# Substitutions in a nanobody against Killer protein

The starting design was a 117-residue nanobody (VHH) modelled against Killer protein from Gammaproteobacteria. Every structure and binding effect described here was calculated, not measured.

Target sequence: MIKSFKSKKLKQFNSGDTSKVAQAHKKKIEIILNALDTATSINDLDLPGLDLHSYAEYTPTRWSLKVSANYRIFFEWDGANVRNVDYDDPH

Starting design, numbered sequentially rather than by an antibody scheme: QLQLVESGGGLVQAGGSLRLSCTASGSTKAMGWFRQGPGKEREFVAYILRSSGITYYADSVKGRFTISRDNAKNTLYLQMNSLKSEDTAVYYCAARFKYGGKSEDVWGKGTRVTVSS

The predicted pose of the binder on its target:
């Protein structure tokens, strides 16, 4: 389950207000947020086209899923839940 | 090297049904269907997880499409009911494949679905 957001845009999106994100990204963001909310292990997020990536240099480990060439959704995994969901261009 | 081969595409009238198949040359992790309509970017249709059987659908196909897999046959299916003209696309099978500790996407060549009014 998603327990917290860092991104105000993604918090609003998850509540039904999609107006703050680009139209081209809305479908991909919807699928990613649904997967994050239903996942029971990190391996549930290893899906075709989402490019699950880990950043072990962070404490706790940071993860990401691909929205587009320039945007990713970032999060932390605590063994059961997803926290601090964020939306950023890593470049 | 993993290969994915789709079949079952064709021409169908609106309101009709079609079943797509995708055979993998070996064992896979998560699998899914994507589609690309004329002049559009490739979009997600459905996922299914290998072990848990958990499924995800795009909102545009919920209630009309059903994803399933037969792990013994390494085959993925998409049952498409109540087809609409906006479902016209090339449908791609995709899978996650793990080799040597790295996971990669593998894509099929696609199968064309045309929905006529």
């Amino acid at each position: 389950m998603i327990k917290s957001f860092k991104s105000k845009k993604l918090k609003q999106f998850n509540s039904g207000d999609t107006s703050k994100v680009a139209q081209a990204h809305k479908k991909k963001i919807e699928i990613i947020l649904n997967a994050l909310d239903t996942a029971t292990s990190i391996n549930d997020l290893d899906l075709p086209g989402l490019d699950l990536h880990s950043y072990a240099e962070y404490t706790p480990t940071r993860w990401s899923l691909k929205v587009s060439a320039n945007y990713r959704i970032f999060f932390e995994w605590d063994g059961a839940n997803v926290r601090n969901v964020d939306y950023d261009d890593p470049h | 090297q993993l290969q994915l081969v789709e079949s079952g595409g064709g021409l169908v009238q609106a309101g009709g049904s079609l079943r797509l198949s995708c055979t993998a040359s070996g064992s896979t992790k998560a699998m899914g269907w994507f589609r690309q309509g004329p002049g559009k970017e490739r979009e997600f249709v459905a996922y299914i997880l290998r072990s848990s059987g958990i499924t995800y659908y795009a909102d545009s196909v919920k209630g009309r499409f059903t994803i399933s897999r037969d792990n013994a046959k390494n085959t993925l299916y998409l049952q498409m009911n109540s087809l609409k003209s906006e479902d016209t696309a090339v449908y791609y099978c995709a899978a996650r494949f793990k080799y040597g500790g790295k996971s990669e996407d593998v894509w099929g060549k696609g199968t064309r679905v045309t929905v006529s009014s």

The nanobody sat across a helix and a nearby loop. Binder F34, Y47, A94, R96 and D105 surrounded target P48, while binder K29 and R96 formed salt bridges with target D46. Along the helix, binder F44 and Y47 covered target I31, and binder E43 paired with target K27.

Each variant was compared with its parent sequence, the best design up to that point. Residues belong to the binder unless marked as the target's.

## M31W, R96D and S103A

M31W, R96D and S103A were predicted to impair binding severely, and no reliable pose emerged. R96 and S103 had both bonded to target D46. Aspartate would face that acid with a like charge, alanine has no hydroxyl to offer, and tryptophan might crowd target P48, which M31 had only grazed.

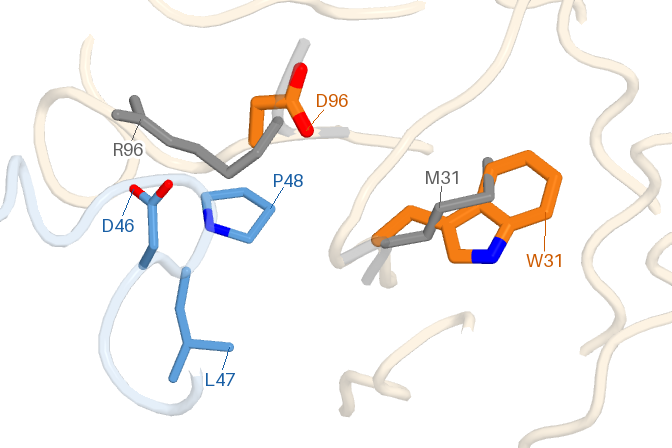
R96D and M31W overlaid on the parent pose near target D46, L47 and P48, with old side chains gray, new ones orange and target residues blue. Each close-up shows one of several predicted models, with close polar atoms joined by dashes; the text goes by what most predictions agree on, which may be fewer bonds.

## Y47A and R96A

The calculation strongly disfavored Y47A with R96A, leaving the pose uncertain. Both original side chains had rested against target L47 and P48. Two alanines would probably hollow out that packing, while sacrificing the salt bridge to target D46.

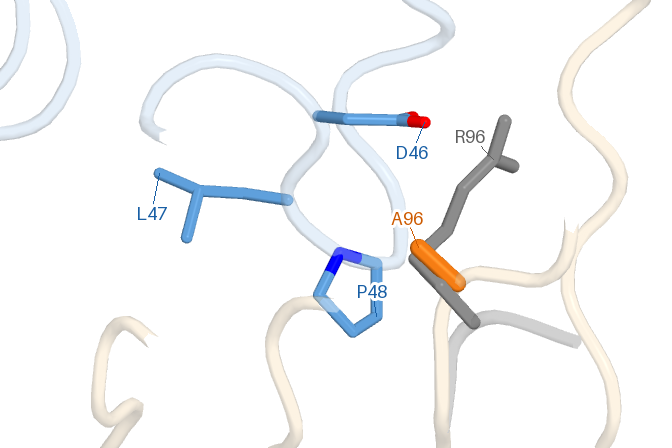
R96A beside target D46, L47 and P48.

## A30F, Y47V and D105Y

A large predicted loss followed A30F, Y47V and D105Y, with no dependable placement. A30 had touched target L47, and D105 target P48 and G49, so aromatic rings there may have been too bulky. Valine would also reach less far toward target I31 than Y47 had.

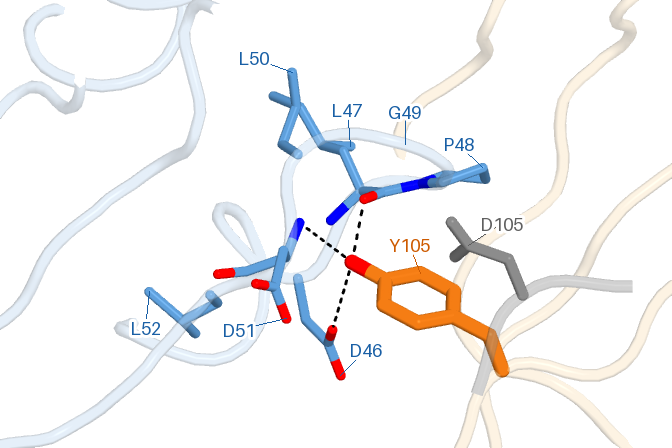
D105Y beside the target stretch from D46 to L52.

## Y99V and S103N

Y99V and S103N left predicted binding essentially unchanged and were not kept. Position 99 had no persistent target contact either way, and asparagine preserved serine's hydrogen bond to target D46. The K29 salt bridge to that acid disappeared, suggesting it was dispensable.

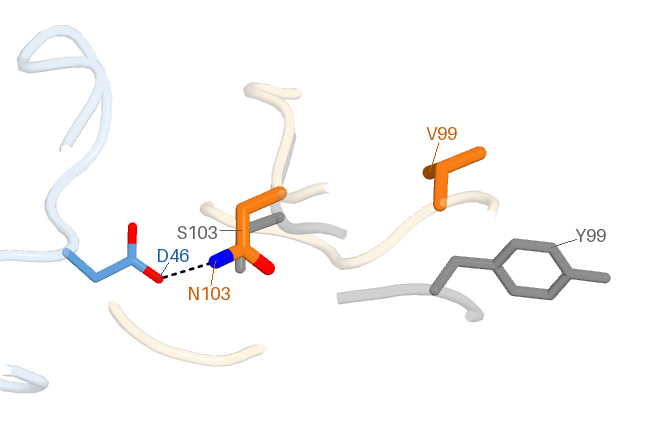
S103N and Y99V, shown with target D46.

## L49P and D105E

L49P and D105E were predicted to improve binding and entered the parent sequence. Proline gave up leucine's contact with target D44. Glutamate, one methylene longer than aspartate, still touched target P48 and hydrogen-bonded to the target G49 backbone. Y47 newly reached target L50, so the loop may have fitted more snugly.

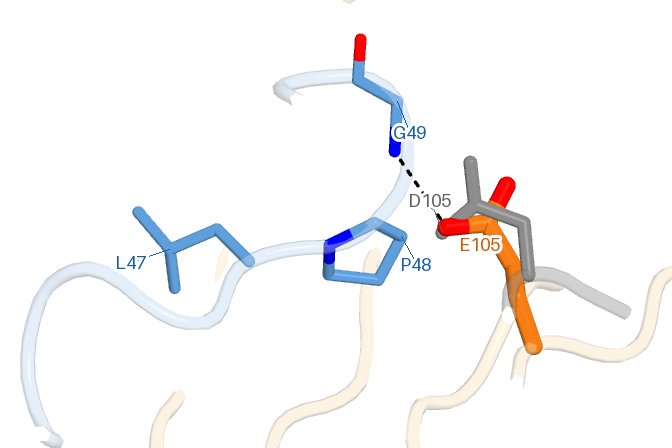
D105E beside target L47, P48 and G49.

## R50T, K102R and E105D

Together, R50T, K102R and E105D were expected to hurt, and were dropped. Positions 50 and 102 made no lasting contacts before or after, aspartate retained glutamate's partners, and P49 even gained contact with target D44. The contacts did not explain this loss.

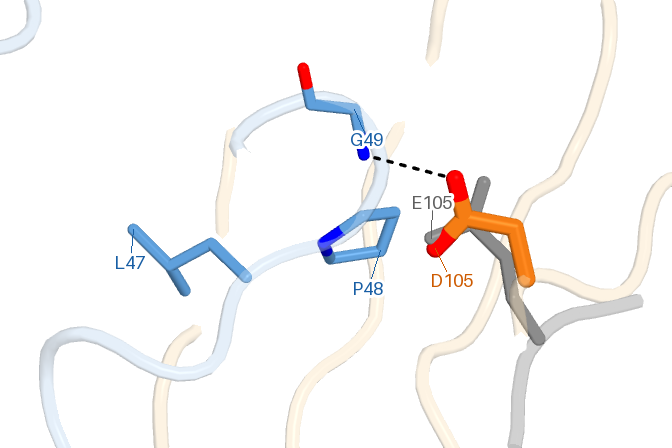
E105D beside target L47, P48 and G49.

## I54T, Y56L and R96S

I54T, Y56L and R96S were predicted to weaken binding greatly, and the variant could not be placed reliably. I54 and Y56 had both engaged target T38, the latter through a hydrogen bond. Serine could not replace arginine's salt bridge to target D46, so the hold on helix and loop may have loosened together.

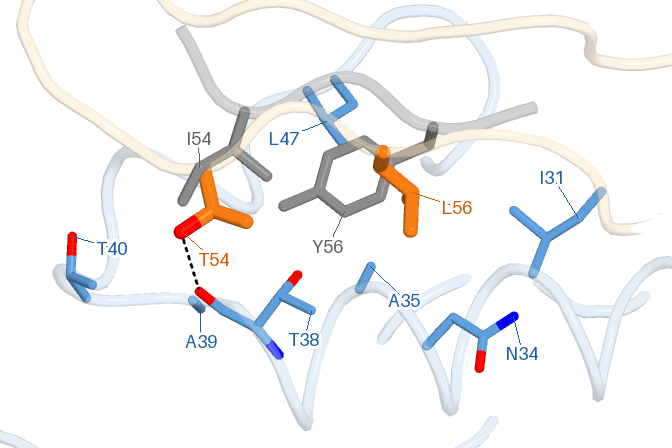
Y56L and I54T near target I31, N34, A35 and T38.

## A30G and R96E

Pairing A30G with R96E brought a steep predicted loss and an unresolved pose. A30 had only brushed the target loop, whereas R96 had lain along target D46, L47 and P48. Repulsion between the new glutamate and target D46 was a plausible cause, though glycine's flexibility could have contributed.

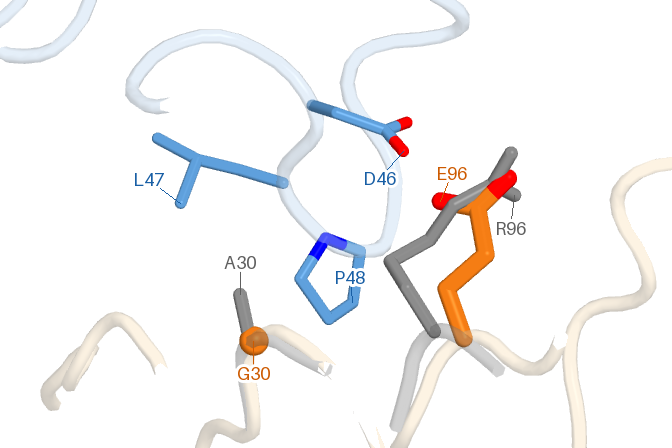
R96E and A30G overlaid on the parent pose near target D46, L47 and P48.

## Y47K, R96N and E105I

Y47K, R96N and E105I were heavily disfavored by the calculation, which found no convincing pose. Lysine would bring charge into the hydrophobic patch that Y47 had covered, comprising target I31, L47, P48 and L50. Asparagine lacks the charge to pair with target D46, and isoleucine's side chain cannot hydrogen-bond to target G49.

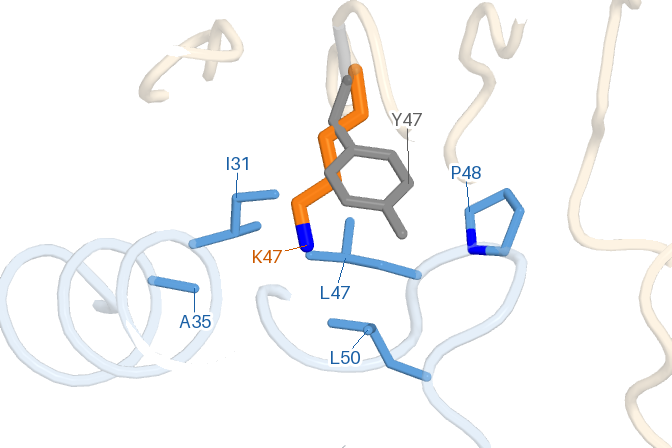
Y47K overlaid on the parent pose among target I31, L47, P48 and L50.

## Y47L, R50T and S51D

Y47L, R50T and S51D gave a predicted gain and were carried forward. Leucine kept nonpolar contact with target I31, L47 and P48, but lost target L50 and the hydrogen bond to the target P48 backbone. Previously unengaged positions joined in: T50 skimmed target N43 and D44, D51 hydrogen-bonded to target S41, and both D51 and S52 made backbone hydrogen bonds with target D44. These bonds may have outweighed the like charges of D51 and target D44.

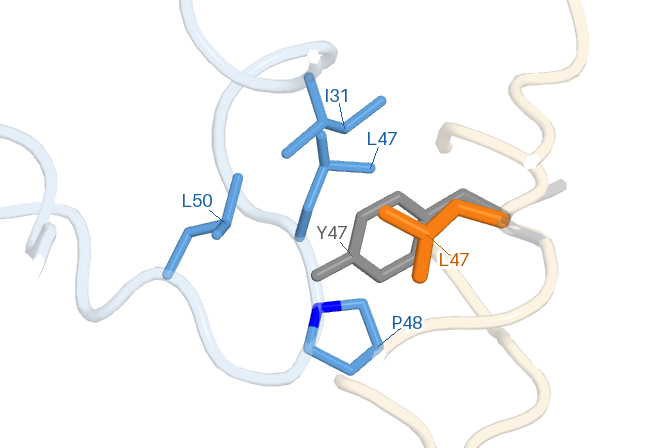
Y47L among target I31, L47, P48 and L50.

## P49R, A94I and R96V

P49R, A94I and R96V were expected to hurt badly, and yielded no trustworthy pose. Arginine at 49 might have suited target D44, which proline had touched. However, isoleucine added bulk where A94 had already met target P48, and valine removed the positive partner of target D46.

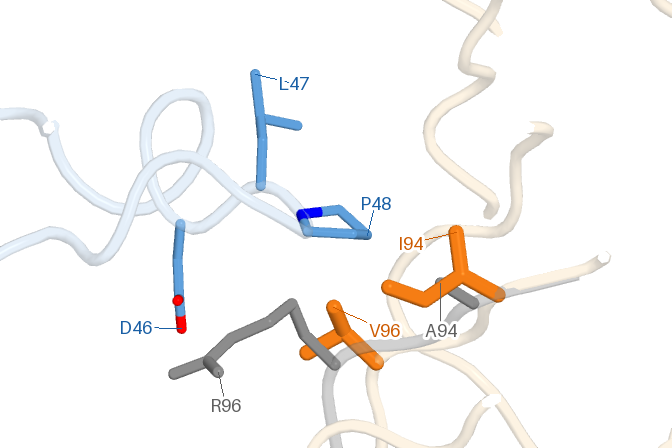
R96V and A94I beside target D46, L47 and P48.

## Y56I, Y99V and K102R

The calculation favored Y56I, Y99V and K102R, making this variant the parent sequence. Isoleucine stayed against target N34 and A35 but lost tyrosine's contact with target I31 and hydrogen bond to target T38. Positions 99 and 102 remained unengaged. P49 gained contact with target L47, hinting at a small repacking, though the contacts offered no clear explanation.

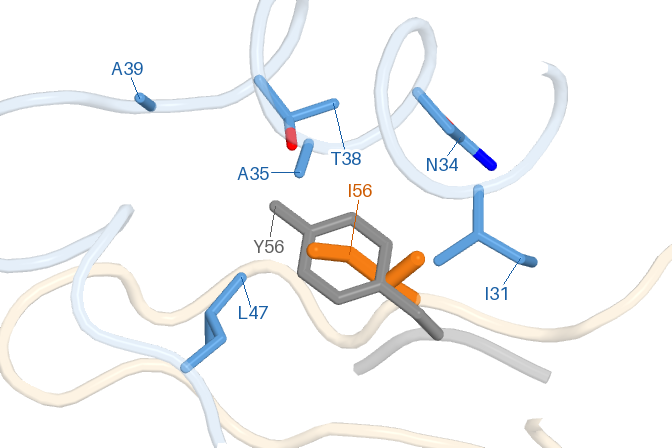
Y56I near target I31, N34, A35 and T38.

## S52R and A94Y

S52R with A94Y was predicted to impair binding sharply, and the placement became unreliable. Serine had formed a backbone hydrogen bond with target D44, and alanine had abutted target P48. Both sites may have lacked room for large side chains, despite arginine's complementary charge.

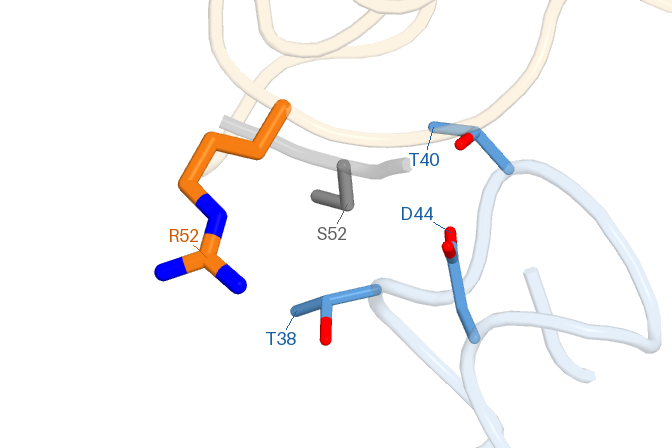
S52R near target T38, T40 and D44.

## G32E and S103N

For G32E and S103N, the predicted loss was large and the pose indeterminate. Asparagine at 103 had earlier preserved the hydrogen bond to target D46, making G32E the likelier cause. Glycine had lain just within reach of target P48, where glutamate would probably bury a charge against the nonpolar ring.

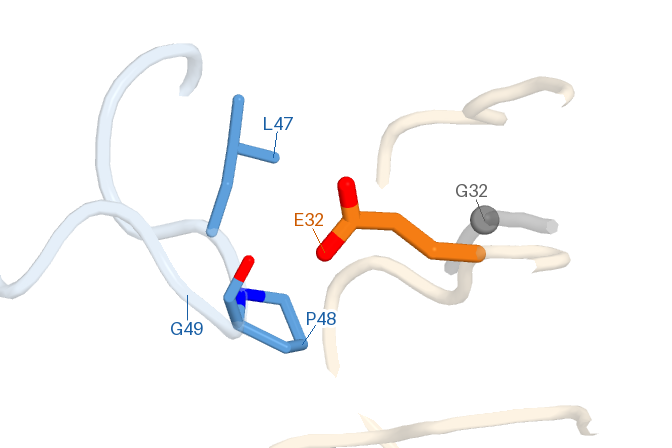
G32E beside target L47, P48 and G49.

## I56Y, E104Y and E105D

I56Y, E104Y and E105D were predicted to weaken binding substantially, with no credible pose. I56 had contacted target N34 and A35, E105 target P48 and G49, and E104 nothing consistently. Since Y56 and D105 had both fitted earlier designs, the new tyrosine at 104 or the changed surroundings may have been responsible.

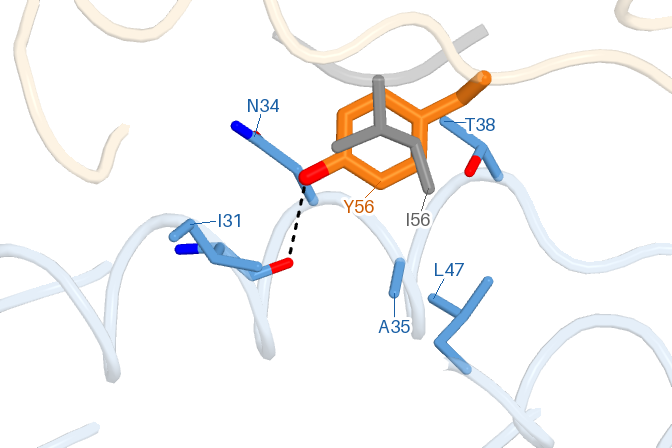
I56Y near target I31, N34, A35 and T38.

## T50S and D51R

T50S and D51R produced a large predicted loss. Position 50 let go of target N43, and position 51 lost its hydrogen bonds to target S41 and D44. P49 and S52 also lost contacts with target D44, as did I56 with target N34. Arginine might seem a better neighbor for an acid, but local fit and hydrogen bonding apparently mattered more.

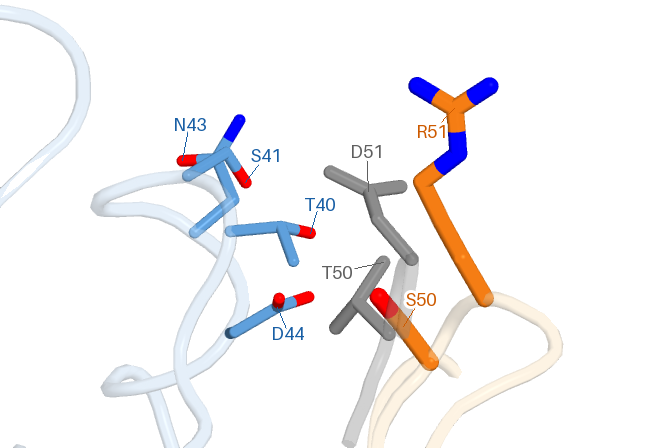
D51R and T50S near target T40, S41, N43 and D44.

## P49M and T50P

P49M and T50P were predicted to strengthen binding and were retained. Methionine kept proline's contact with target D44 and exchanged target L47 for target A35 and A39, small nonpolar residues suited to its flexible chain. P50 added target D44 to threonine's contact with target N43. New hydrogen bonds linked D51 to target N43 and S52 to target D44, perhaps because proline steadied the binder loop.

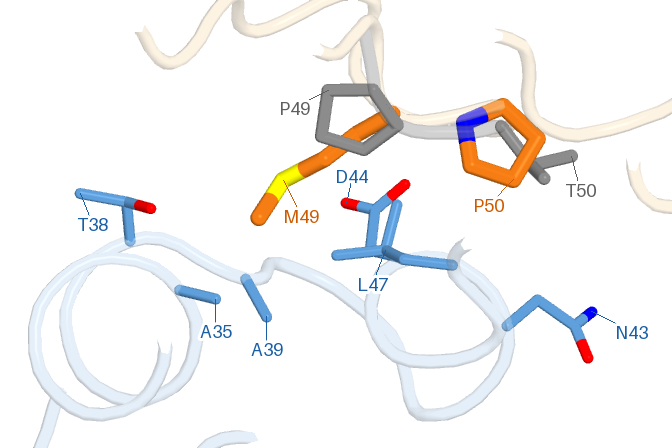
P49M and T50P near target A35, A39, N43 and D44.

## The final design and what the target favored

That last variant was the best overall, with a large predicted gain over the starting design. It carried Y47L, L49M, R50P, S51D, Y56I, Y99V, K102R and D105E.

Final sequence: QLQLVESGGGLVQAGGSLRLSCTASGSTKAMGWFRQGPGKEREFVALIMPDSGITIYADSVKGRFTISRDNAKNTLYLQMNSLKSEDTAVYYCAARFKVGGRSEEVWGKGTRVTVSS

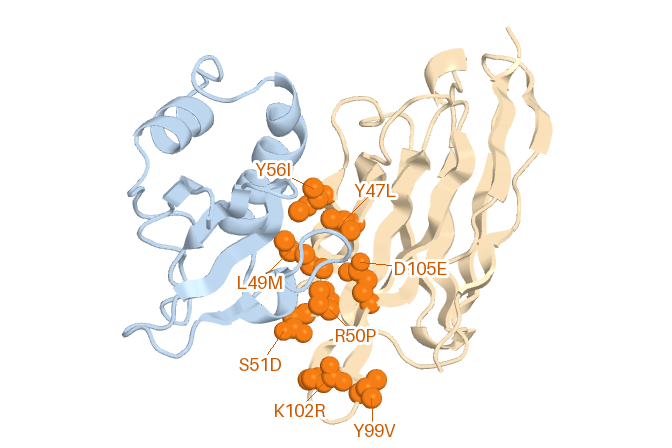
The final complex, with the target pale blue, the binder pale orange and side chains that differ from the start as orange spheres.

The predictions favored a close fit around the target D46–G49 loop: arginine at 96 and a hydrogen-bond donor at 103 for target D46, and aromatic F34, hydrophobic L47 and small A94 around target P48. An acid at 105, glutamate in the best designs, held the target G49 backbone.

Along the target helix, they favored nonpolar side chains at 44, 49, 54 and 56, with E43 pairing with target K27. At the target S41–D44 patch, they favored P50 followed by the short hydrogen-bonding residues D51 and S52.

The calculation disfavored every variant that replaced R96, enlarged G32 or A94, or put arginine at 49, 51 or 52. Those substitutions always came with others, so their individual costs remained inferences, but they were the clearest ones to avoid.